# Reading a minibinder interface on a flavodoxin-like domain

A tryptophan sits on a helix of the target, a flavodoxin-like domain-containing protein from a Spirochaetales bacterium, with a phenylalanine one turn away. An 81-residue minibinder is modelled against this surface. Every structure and every effect on binding described here is computed, not measured.

Target sequence: MSKGLIVYVTRTGHARELAQSLGQQLDYPVAEIKDLVSRTGFLGWLRSGSQAARKLATPISDPEADLTQASTVILVQPVWASGVVPPMRTWLENHRSELSHKKIALLNSHLGSPLERLKIAFENEFFPLTAFEGIKTHASETEKQQKITSFIEALQNQTD

Starting binder: DEEEEISEYVEELMEAMIEYLEDKGDKESAKIMKELLKKFKKGIENGEDLEDLLFELNEDFKAYFKDREESFDDFLYKISQ

This is the structural model for those sequences.
């Protein structure tokens, strides 16, 4: 029986791969937050960064994930302009009260973004983070696995 | 500052593009991308309007991808591996 839930947002599929790997290792169900905004091309990529920097929430198709049985929720996202991506922001706002007493962790896929600002902003706006990590998308598989292992250890070594 | 965050976001992308092209041994394409990044950074340094710089960069990217089988999204996917 699962004690956790993994939700993710993805643009290119990388966050899905991370979320699925994490779900297999933890035996947690995995759900996709579907982004309803088209973000293709360079202009779509720029708009994505602008929206994240402006802290905008954009329309989603909310997954039918059961939060009542999860004491831990893991968020997996790409990083756009060092921000919480707009579809993730929407999901967090929709479920804020349900999440307020759970352990929250954030795993990020990025191209080399500085992550300290993102962690501070997330904790100020939403919840304290039990675990926080970033994985560069072009990192070796060994480095990616080391980061995932460290993330899981941080999550499992926290006392309730 | 939103403008600073956007300029950093663009520079991070272009640096990742250059690194990828160099790793693949495509020195000609890497040189082109380096010149585009240099032009963008100089415009920022000179205080030029960010929207104008992004428009110019978009036009330069369109020219870059025009004769290539790889689109911007294809390239983005590859550097996000």
């Amino acid at each position: 029986m699962s004690k956790g839930l993994i939700v993710y947002v993805t643009r290119t599929g990388h966050a899905r791969e991370l979320a699925q790997s994490l779900g297999q290792q933890l035996d947690y169900p995995v759900a996709e937050i579907k982004d309803l905004v088209s973000r293709t091309g360079f202009l779509g990529w720029l708009r994505s960064g602008s929206q994240a920097a402006r802290k905008l929430a954009t329309p989603i198709s909310d997954p039918e994930a059961d939060l009542t049985q999860a004491s831990t929720v893991i968020l997996v996202q790409p990083v756009w302009a060092s921000g919480v991506v707009p579809p993730m922001r929407t999901w967090l706002e929709n479920h804020r009260s349900e999440l307020s007493h759970k352990k929250i962790a954030l795993l990020n896929s990025h191209l080399g973004s500085p992550l300290e600002r993102l962690k501070i902003a997330f904790e100020n706006e939403f919840f304290p983070l039990t675990a926080f990590e970033g994985i560069k998308t072009h990192a070796s598989e060994t480095e990616k696995q080391q980061k995932i292992t460290s993330f899981i250890e941080a999550l499992q070594n926290q006392t309730d | 500052d939103e403008e600073e965050e956007i300029s950093e976001y663009v520079e991070e992308l272009m640096e990742a593009m250059i690194e990828y092209l160099e790793d693949k041994g495509d020195k000609e394409s890497a040189k082109i991308m380096k010149e585009l990044l240099k032009k963008f950074k100089k415009g920022i340094e000179n205080g030029e309007d960010l929207e104008d710089l992004l428009f110019e960069l978009n036009e330069d990217f369109k020219a870059y991808f025009k004769d290539r089988e790889e689109s911007f999204d294809d390239f983005l996917y590859k550097i996000s591996q």

The binder meets the target through helices 1, 3 and 4 and its C-terminal tail. Each design makes substitutions in the current lead, the best binder so far, and is compared with it.

## Design 1

Do Glu2 to Pro and Gln81 to Pro represent an improvement in predicted binding?

Prediction: Yes, an improvement, and this design becomes the current lead.

In helix 1, Pro2 gives up a hydrogen bond to target Ser50 but still touches Arg54. In the tail, Gln81 makes a backbone hydrogen bond to target Lys144, whereas Pro81 makes one to Thr12 and nestles against Pro78, Ser109, His110 and Leu111. A compact, rigid ring plausibly suits this niche, though neither proline is tested alone.

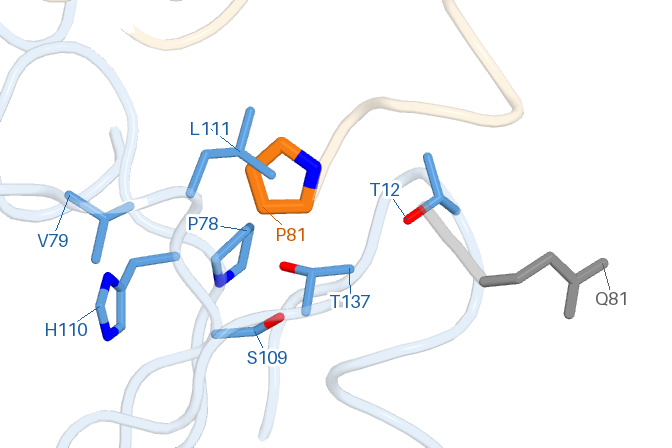
Gln81 to Pro near target Thr12, Pro78 and Ser109 to Leu111, with the old binder overlaid on the new pose, the old side chain gray, the new one orange and target residues blue. Each close-up shows one of several predicted models, with close polar atoms joined by dashes; some don't hold up in repeat predictions, and the text doesn't count them.

## Design 2

What is Tyr9 to Thr expected to do to affinity?

Prediction: It lowers it sharply.

From helix 1, Tyr9 hydrogen-bonds to target Trp45, including its backbone, and lies against Trp45, Gly49, Trp80 and Ala81. Threonine touches only Trp45 and Ala81 and loses the hydrogen bonds. It has a hydroxyl too, but apparently lacks the reach and broad face of a ring.

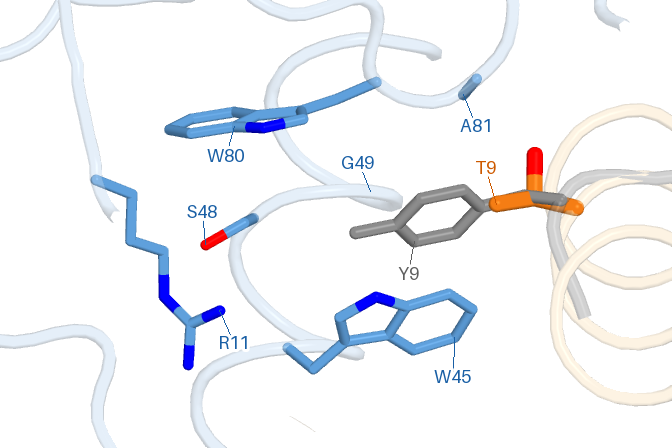
Tyr9 to Thr among target Trp45, Gly49, Trp80 and Ala81.

## Design 3

Do Asn58 to Tyr and Leu76 to Ala reduce the binder's modelled hold on the target?

Prediction: Yes, the hold is reduced.

In helix 3, Tyr58 keeps asparagine's contact with target Phe42 and adds Leu43. In helix 4, Leu76 rests against target Phe42 and Trp45, but alanine makes no lasting contact. The lost nonpolar packing may outweigh anything the tyrosine adds.

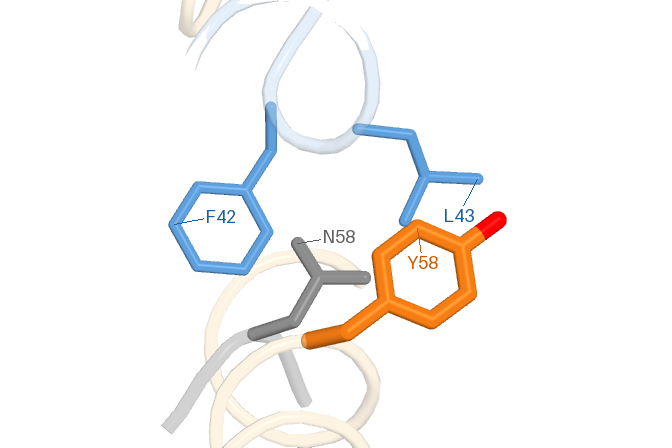
Asn58 to Tyr beside target Phe42 and Leu43.

## Design 4

Do Glu5 to Ile and Tyr9 to Trp improve predicted binding, or are they a liability?

Prediction: Together they are a liability.

Position 5, in helix 1, shifts from target Ala53 to Ala81. Trp9 keeps tyrosine's packing partners and the hydrogen bond to the backbone of target Trp45, but loses the other bond to that residue. Binder Val10 also leaves Trp45. The larger ring may fit less exactly, although the isoleucine could share the blame.

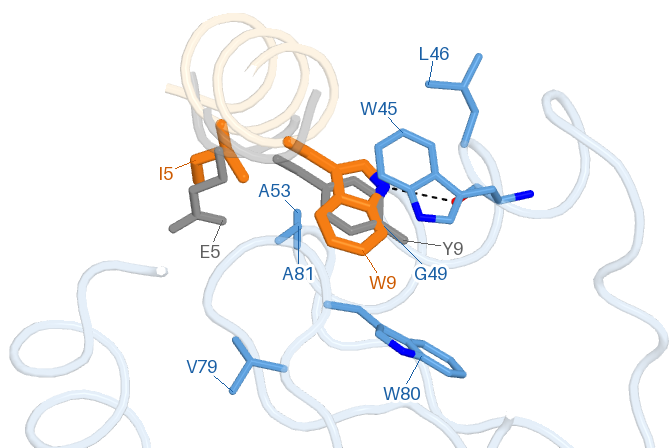
Tyr9 to Trp and Glu5 to Ile near target Trp45, Ala53, Trp80 and Ala81.

## Design 5

Is complex formation expected to be favoured or disfavoured by Asp73 to Glu and Leu76 to Phe?

Prediction: Disfavoured.

Asp73, in helix 4, only grazes target Gly41 and Phe42. The longer glutamate forms a salt bridge with Arg11, touches Thr40 and hydrogen-bonds to the Gly41 backbone. Phe76 keeps target Trp45 and exchanges Phe42 for Arg11 and Thr12. These richer contacts do not explain the setback.

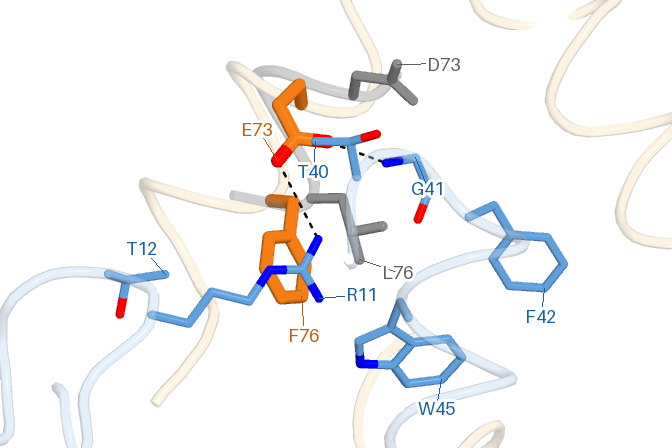
Leu76 to Phe and Asp73 to Glu near target Arg11, Thr12, Gly41 and Trp45.

## Design 6

Does Leu13 to Gln bring about stronger predicted binding than the current lead's?

Prediction: No, binding weakens greatly.

Leu13, in helix 1, leans on target Trp45. Glutamine keeps that contact and even adds a hydrogen bond. Burying an amide costs it its bonds to water, and the new bond probably cannot repay that cost.

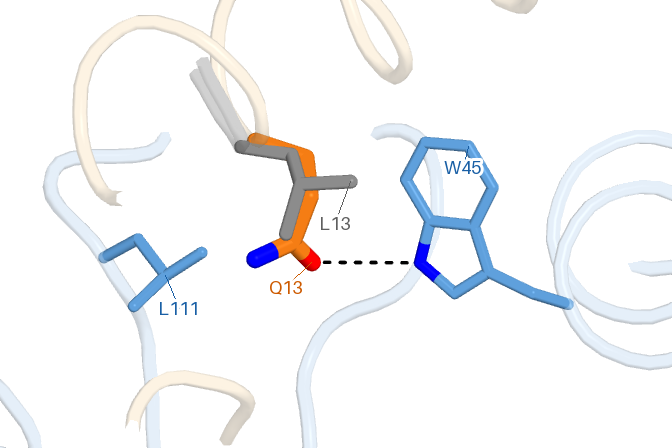
Leu13 to Gln near target Trp45 and Leu111.

## Design 7

Do Leu76 to Phe and Pro81 to His represent an improvement in modelled binding?

Prediction: No, binding is about the same, and the current lead stays.

Phe76 leaves target Phe42 but touches Arg11, Thr12, Trp45 and Leu111, while binder Asp73 gains a salt bridge to Arg11. His81 abandons proline's niche and only brushes target His14. Gains and losses may cancel, or each may matter little.

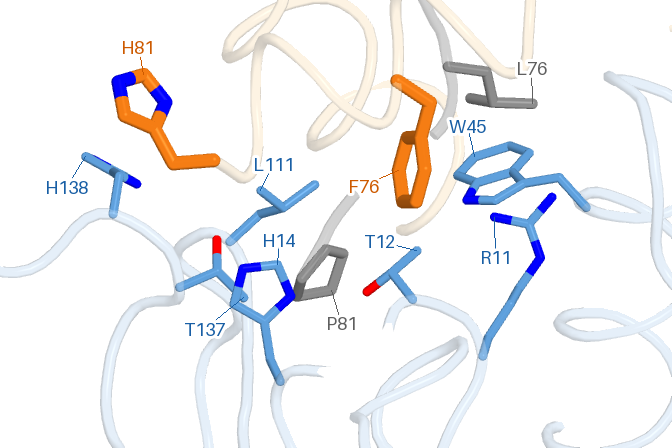
Pro81 to His and Leu76 to Phe near target Arg11, His14, Trp45 and Leu111, with the old binder overlaid on the new pose.

## Design 8

What are Leu57 to Ser and Lys78 to Leu expected to do to affinity?

Prediction: They lower it.

Leu57, in helix 3, covers part of target Phe42, while the small, polar serine makes no steady contact. Position 78, in helix 4, skims target His138 as lysine, and His14 as well as leucine. Uncovering Phe42 seems the likelier cause.

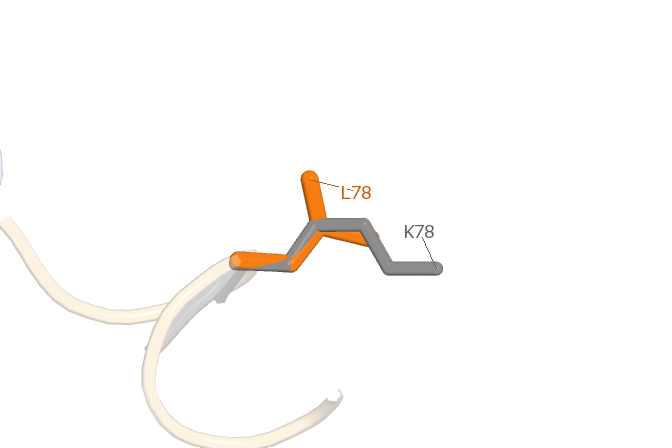
Lys78 to Leu, with no target residue close enough to be drawn.

## Design 9

Do Phe61 to Tyr and Lys78 to Arg reduce the binder's predicted hold?

Prediction: Yes, the hold is greatly reduced.

Phe61, in helix 3, meets target Phe42, but tyrosine loses steady contact. Binder Tyr9 also loses its hydrogen bond to the target's Trp45 backbone. Arg78 stays at the fringe, near target His14 and His138, so suspicion falls on the hydroxyl added to a nonpolar spot.

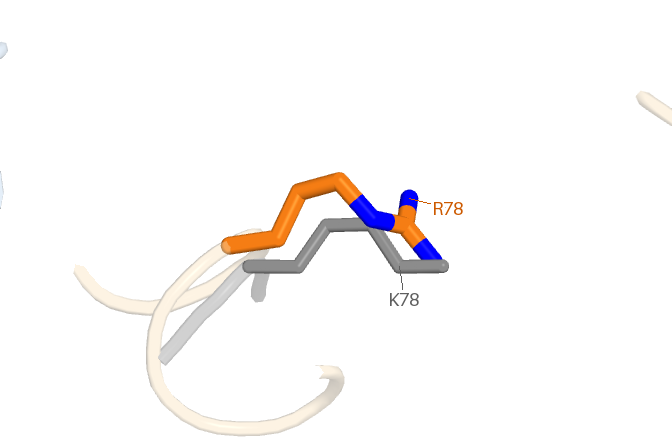
Lys78 to Arg, with no target residue near enough to be shown.

## Design 10

Do Ala16 to Gly and Ile79 to Val improve computed binding, or are they a liability?

Prediction: They are a liability.

Ala16, in helix 1, touches target Leu111, which glycine scarcely reaches. In helix 4, position 79 keeps its backbone hydrogen bond to target His138. Both substitutions remove nonpolar bulk, and glycine tends to destabilise helices, so either effect could contribute.

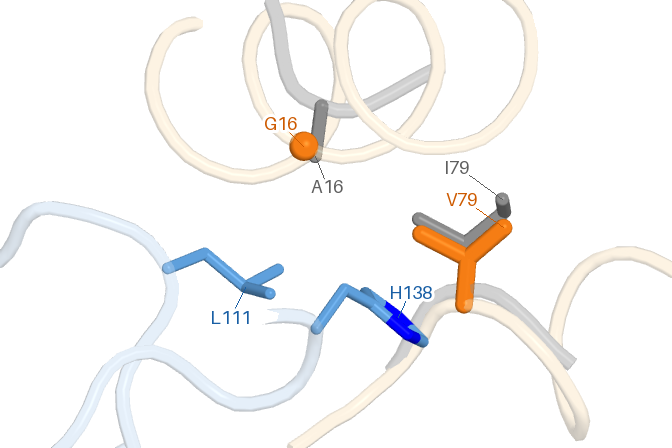
Ile79 to Val and Ala16 to Gly near target Leu111 and His138.

## Design 11

Is modelled complex formation favoured or disfavoured by Glu12 to Tyr and Leu76 to Lys?

Prediction: Strongly disfavoured, with no reliable binding pose.

In the current lead, Glu12 of helix 1 hydrogen-bonds to target Ser113, and Leu76 lies against target Phe42 and Trp45. The new contacts cannot be read. Lysine would bring a positive charge to an aromatic patch near target Arg11, which is a possible cause.

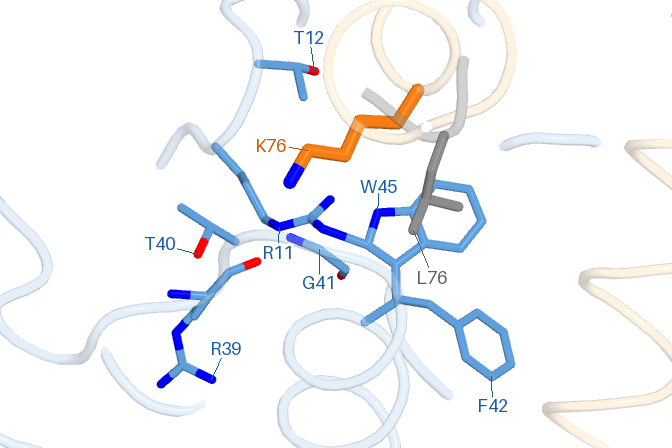
Leu76 to Lys near target Arg11, Phe42 and Trp45.

## Design 12

Do Tyr9 to Gln and Glu12 to Val bring about stronger predicted binding than the current lead's?

Prediction: No, binding is much weaker.

Gln9 still touches target Trp45, Trp80 and Ala81, but loses Gly49 and tyrosine's hydrogen bonds. Val12 trades the hydrogen bond to target Ser113 for contact with Leu111. The result fits a need for tyrosine at position 9, though valine's share is unknown.

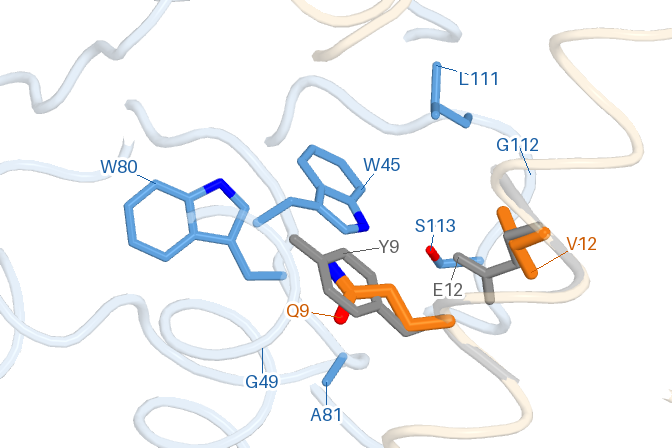
Tyr9 to Gln and Glu12 to Val near target Trp45, Trp80, Leu111 and Ser113.

## Design 13

Do Asn58 to Asp and Phe61 to Tyr represent an improvement in expected binding?

Prediction: No, a large regression.

Both positions keep touching target Phe42, and Asp58 adds Leu43, so no lost contact at either accounts for the drop. A charge and a hydroxyl against nonpolar side chains may be costly. Tyr61 also appears in design 9, but never alone.

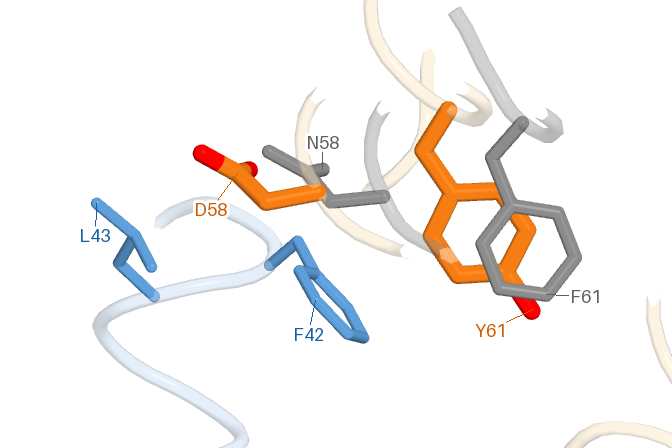
Asn58 to Asp and Phe61 to Tyr beside target Phe42 and Leu43.

## Design 14

What is Glu5 to Leu expected to do to affinity?

Prediction: It raises it, and this design becomes the current lead.

Glu5 touches target Ala53 in the previous lead. Leucine keeps that contact and adds Arg117, while binder Pro81 gains target Thr137. Leucine probably suits alanine's methyl group and arginine's hydrocarbon stem. Isoleucine, in design 4, sits differently and comes with a second substitution, so not every nonpolar residue need help.

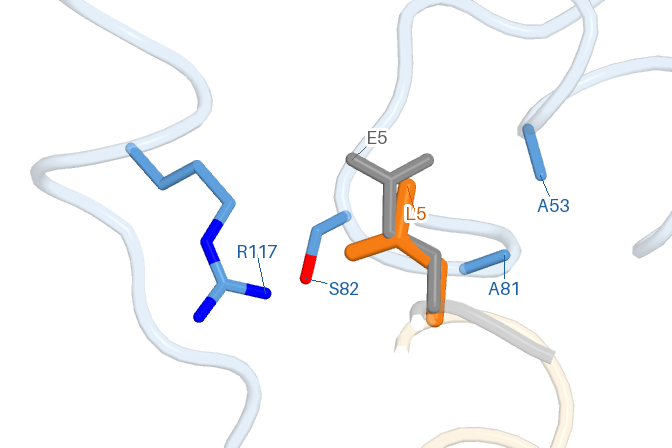
Glu5 to Leu near target Ala53 and Arg117.

## Design 15

Does Val10 to Lys reduce the binder's modelled hold on the target?

Prediction: Yes, the hold is reduced severely.

Val10, in helix 1, sits against target Trp45, whereas lysine only grazes Leu46. Binder Tyr9 also loses its hydrogen bonds to the backbone of target Trp45 and Gly49. A long, charged side chain here seems to unsettle its neighbour too.

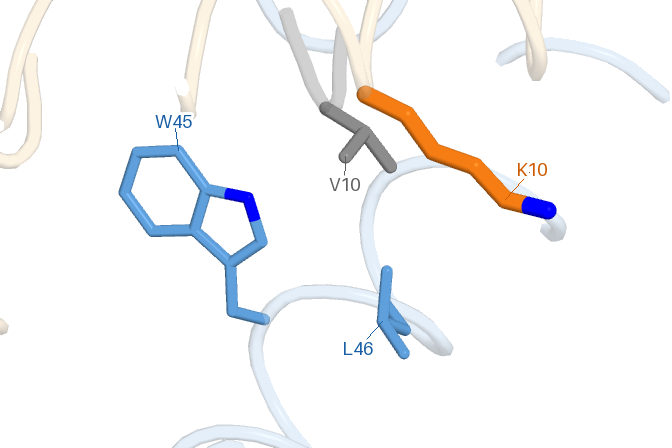
Val10 to Lys beside target Trp45 and Leu46.

## Design 16

Do Asp73 to Gln and Leu76 to Lys improve predicted binding, or are they a liability?

Prediction: They are a serious liability.

In the current lead, Asp73 touches target Thr40 and hydrogen-bonds to the Gly41 backbone, and glutamine keeps neither contact. Lys76 hardly reaches target Thr12 or Trp45, leucine's partner. Binder Tyr9 loses Trp45 altogether. As in design 11, lysine here accompanies a disrupted interface, without being tested alone.

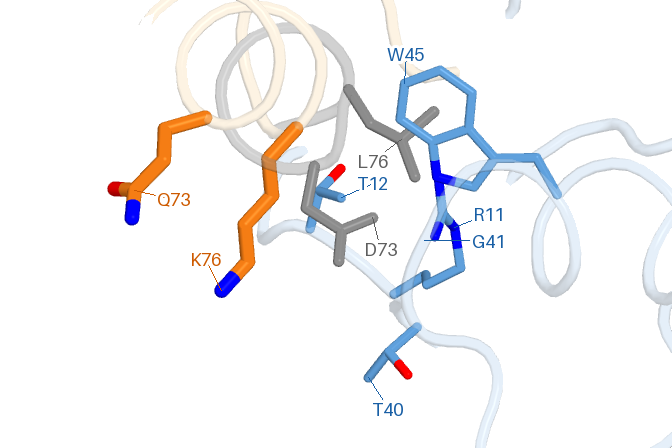
Leu76 to Lys and Asp73 to Gln near target Thr40, Gly41 and Trp45.

## Design 17

Is complex formation expected to be favoured or disfavoured by Tyr9 to Ile and Lys78 to His?

Prediction: Heavily disfavoured.

Ile9 keeps only target Trp45 and loses all of tyrosine's hydrogen bonds, while binder Leu5 comes away from target Ala53 and Arg117. His78, where lysine merely brushes target His14, gains a backbone hydrogen bond to His138. Nonpolar bulk alone appears to be no replacement for Tyr9.

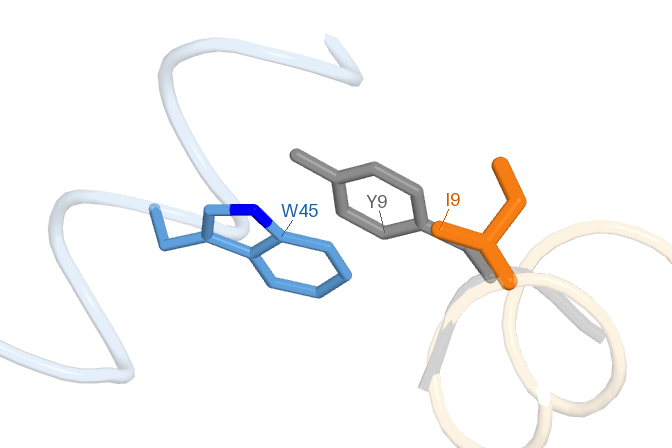
Tyr9 to Ile beside target Trp45, with the old binder overlaid on the new pose.

## Design 18

Do Leu13 to Phe and Leu76 to Val bring about stronger predicted binding than the current lead's?

Prediction: Yes, stronger binding results, and this design becomes the current lead.

Both positions keep their contact with target Trp45. Val76 adds target Arg11, and binder Glu12 gains target Leu111. A larger ring on one side and a smaller branched side chain on the other may fit the tryptophan better, but the credit belongs to the pair.

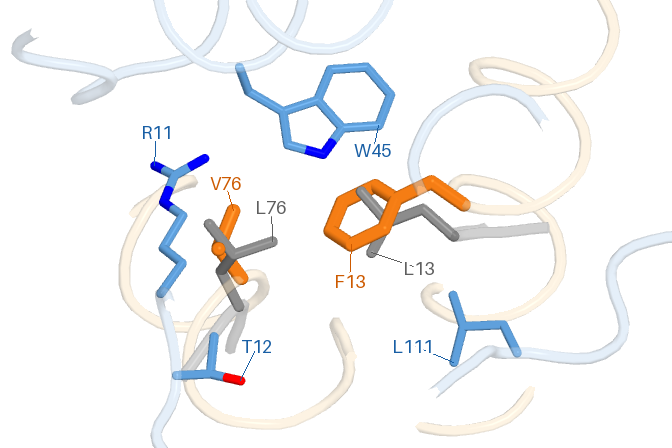
Leu76 to Val and Leu13 to Phe near target Arg11, Trp45 and Leu111.

## What this target wants

Design 18 is the best overall, with a confidently modelled interface and predicted binding far better than the starting binder's. It carries Glu2 to Pro, Glu5 to Leu, Leu13 to Phe, Leu76 to Val and Gln81 to Pro.

Final binder: DPEELISEYVEEFMEAMIEYLEDKGDKESAKIMKELLKKFKKGIENGEDLEDLLFELNEDFKAYFKDREESFDDFVYKISP

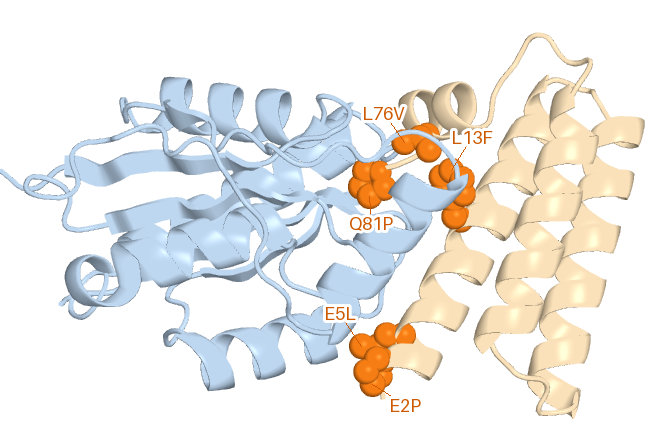
The final complex, with the target pale blue, the binder pale orange and side chains that differ from the start as orange spheres.

The predictions favour a nonpolar collar around target Trp45, built from binder Val10, Phe13, Phe72 and Val76. Beside it they favour Tyr9, which combines aromatic packing with hydrogen bonds and which no tested replacement matches. Target Phe42 appears to want nonpolar cover from binder Leu57 and Phe61.

At the edges, the favoured binder sets Leu5 against target Ala53 and Arg117 and tucks in Pro81 near target Pro78, though the need for that proline is less certain. Its acidic residues meet polar target partners: Glu8 with Arg117, Glu12 with Ser113, and Asp73 with Arg11.

The predictions argue most directly against threonine at binder position 9, lysine at 10 and glutamine at 13. Paired substitutions also caution against lysine or alanine at 76, serine at 57, tyrosine at 61 and glycine at 16. Above all, they favour keeping Tyr9 and the nonpolar side chains around the target's tryptophan, even where a polar replacement offers an extra hydrogen bond.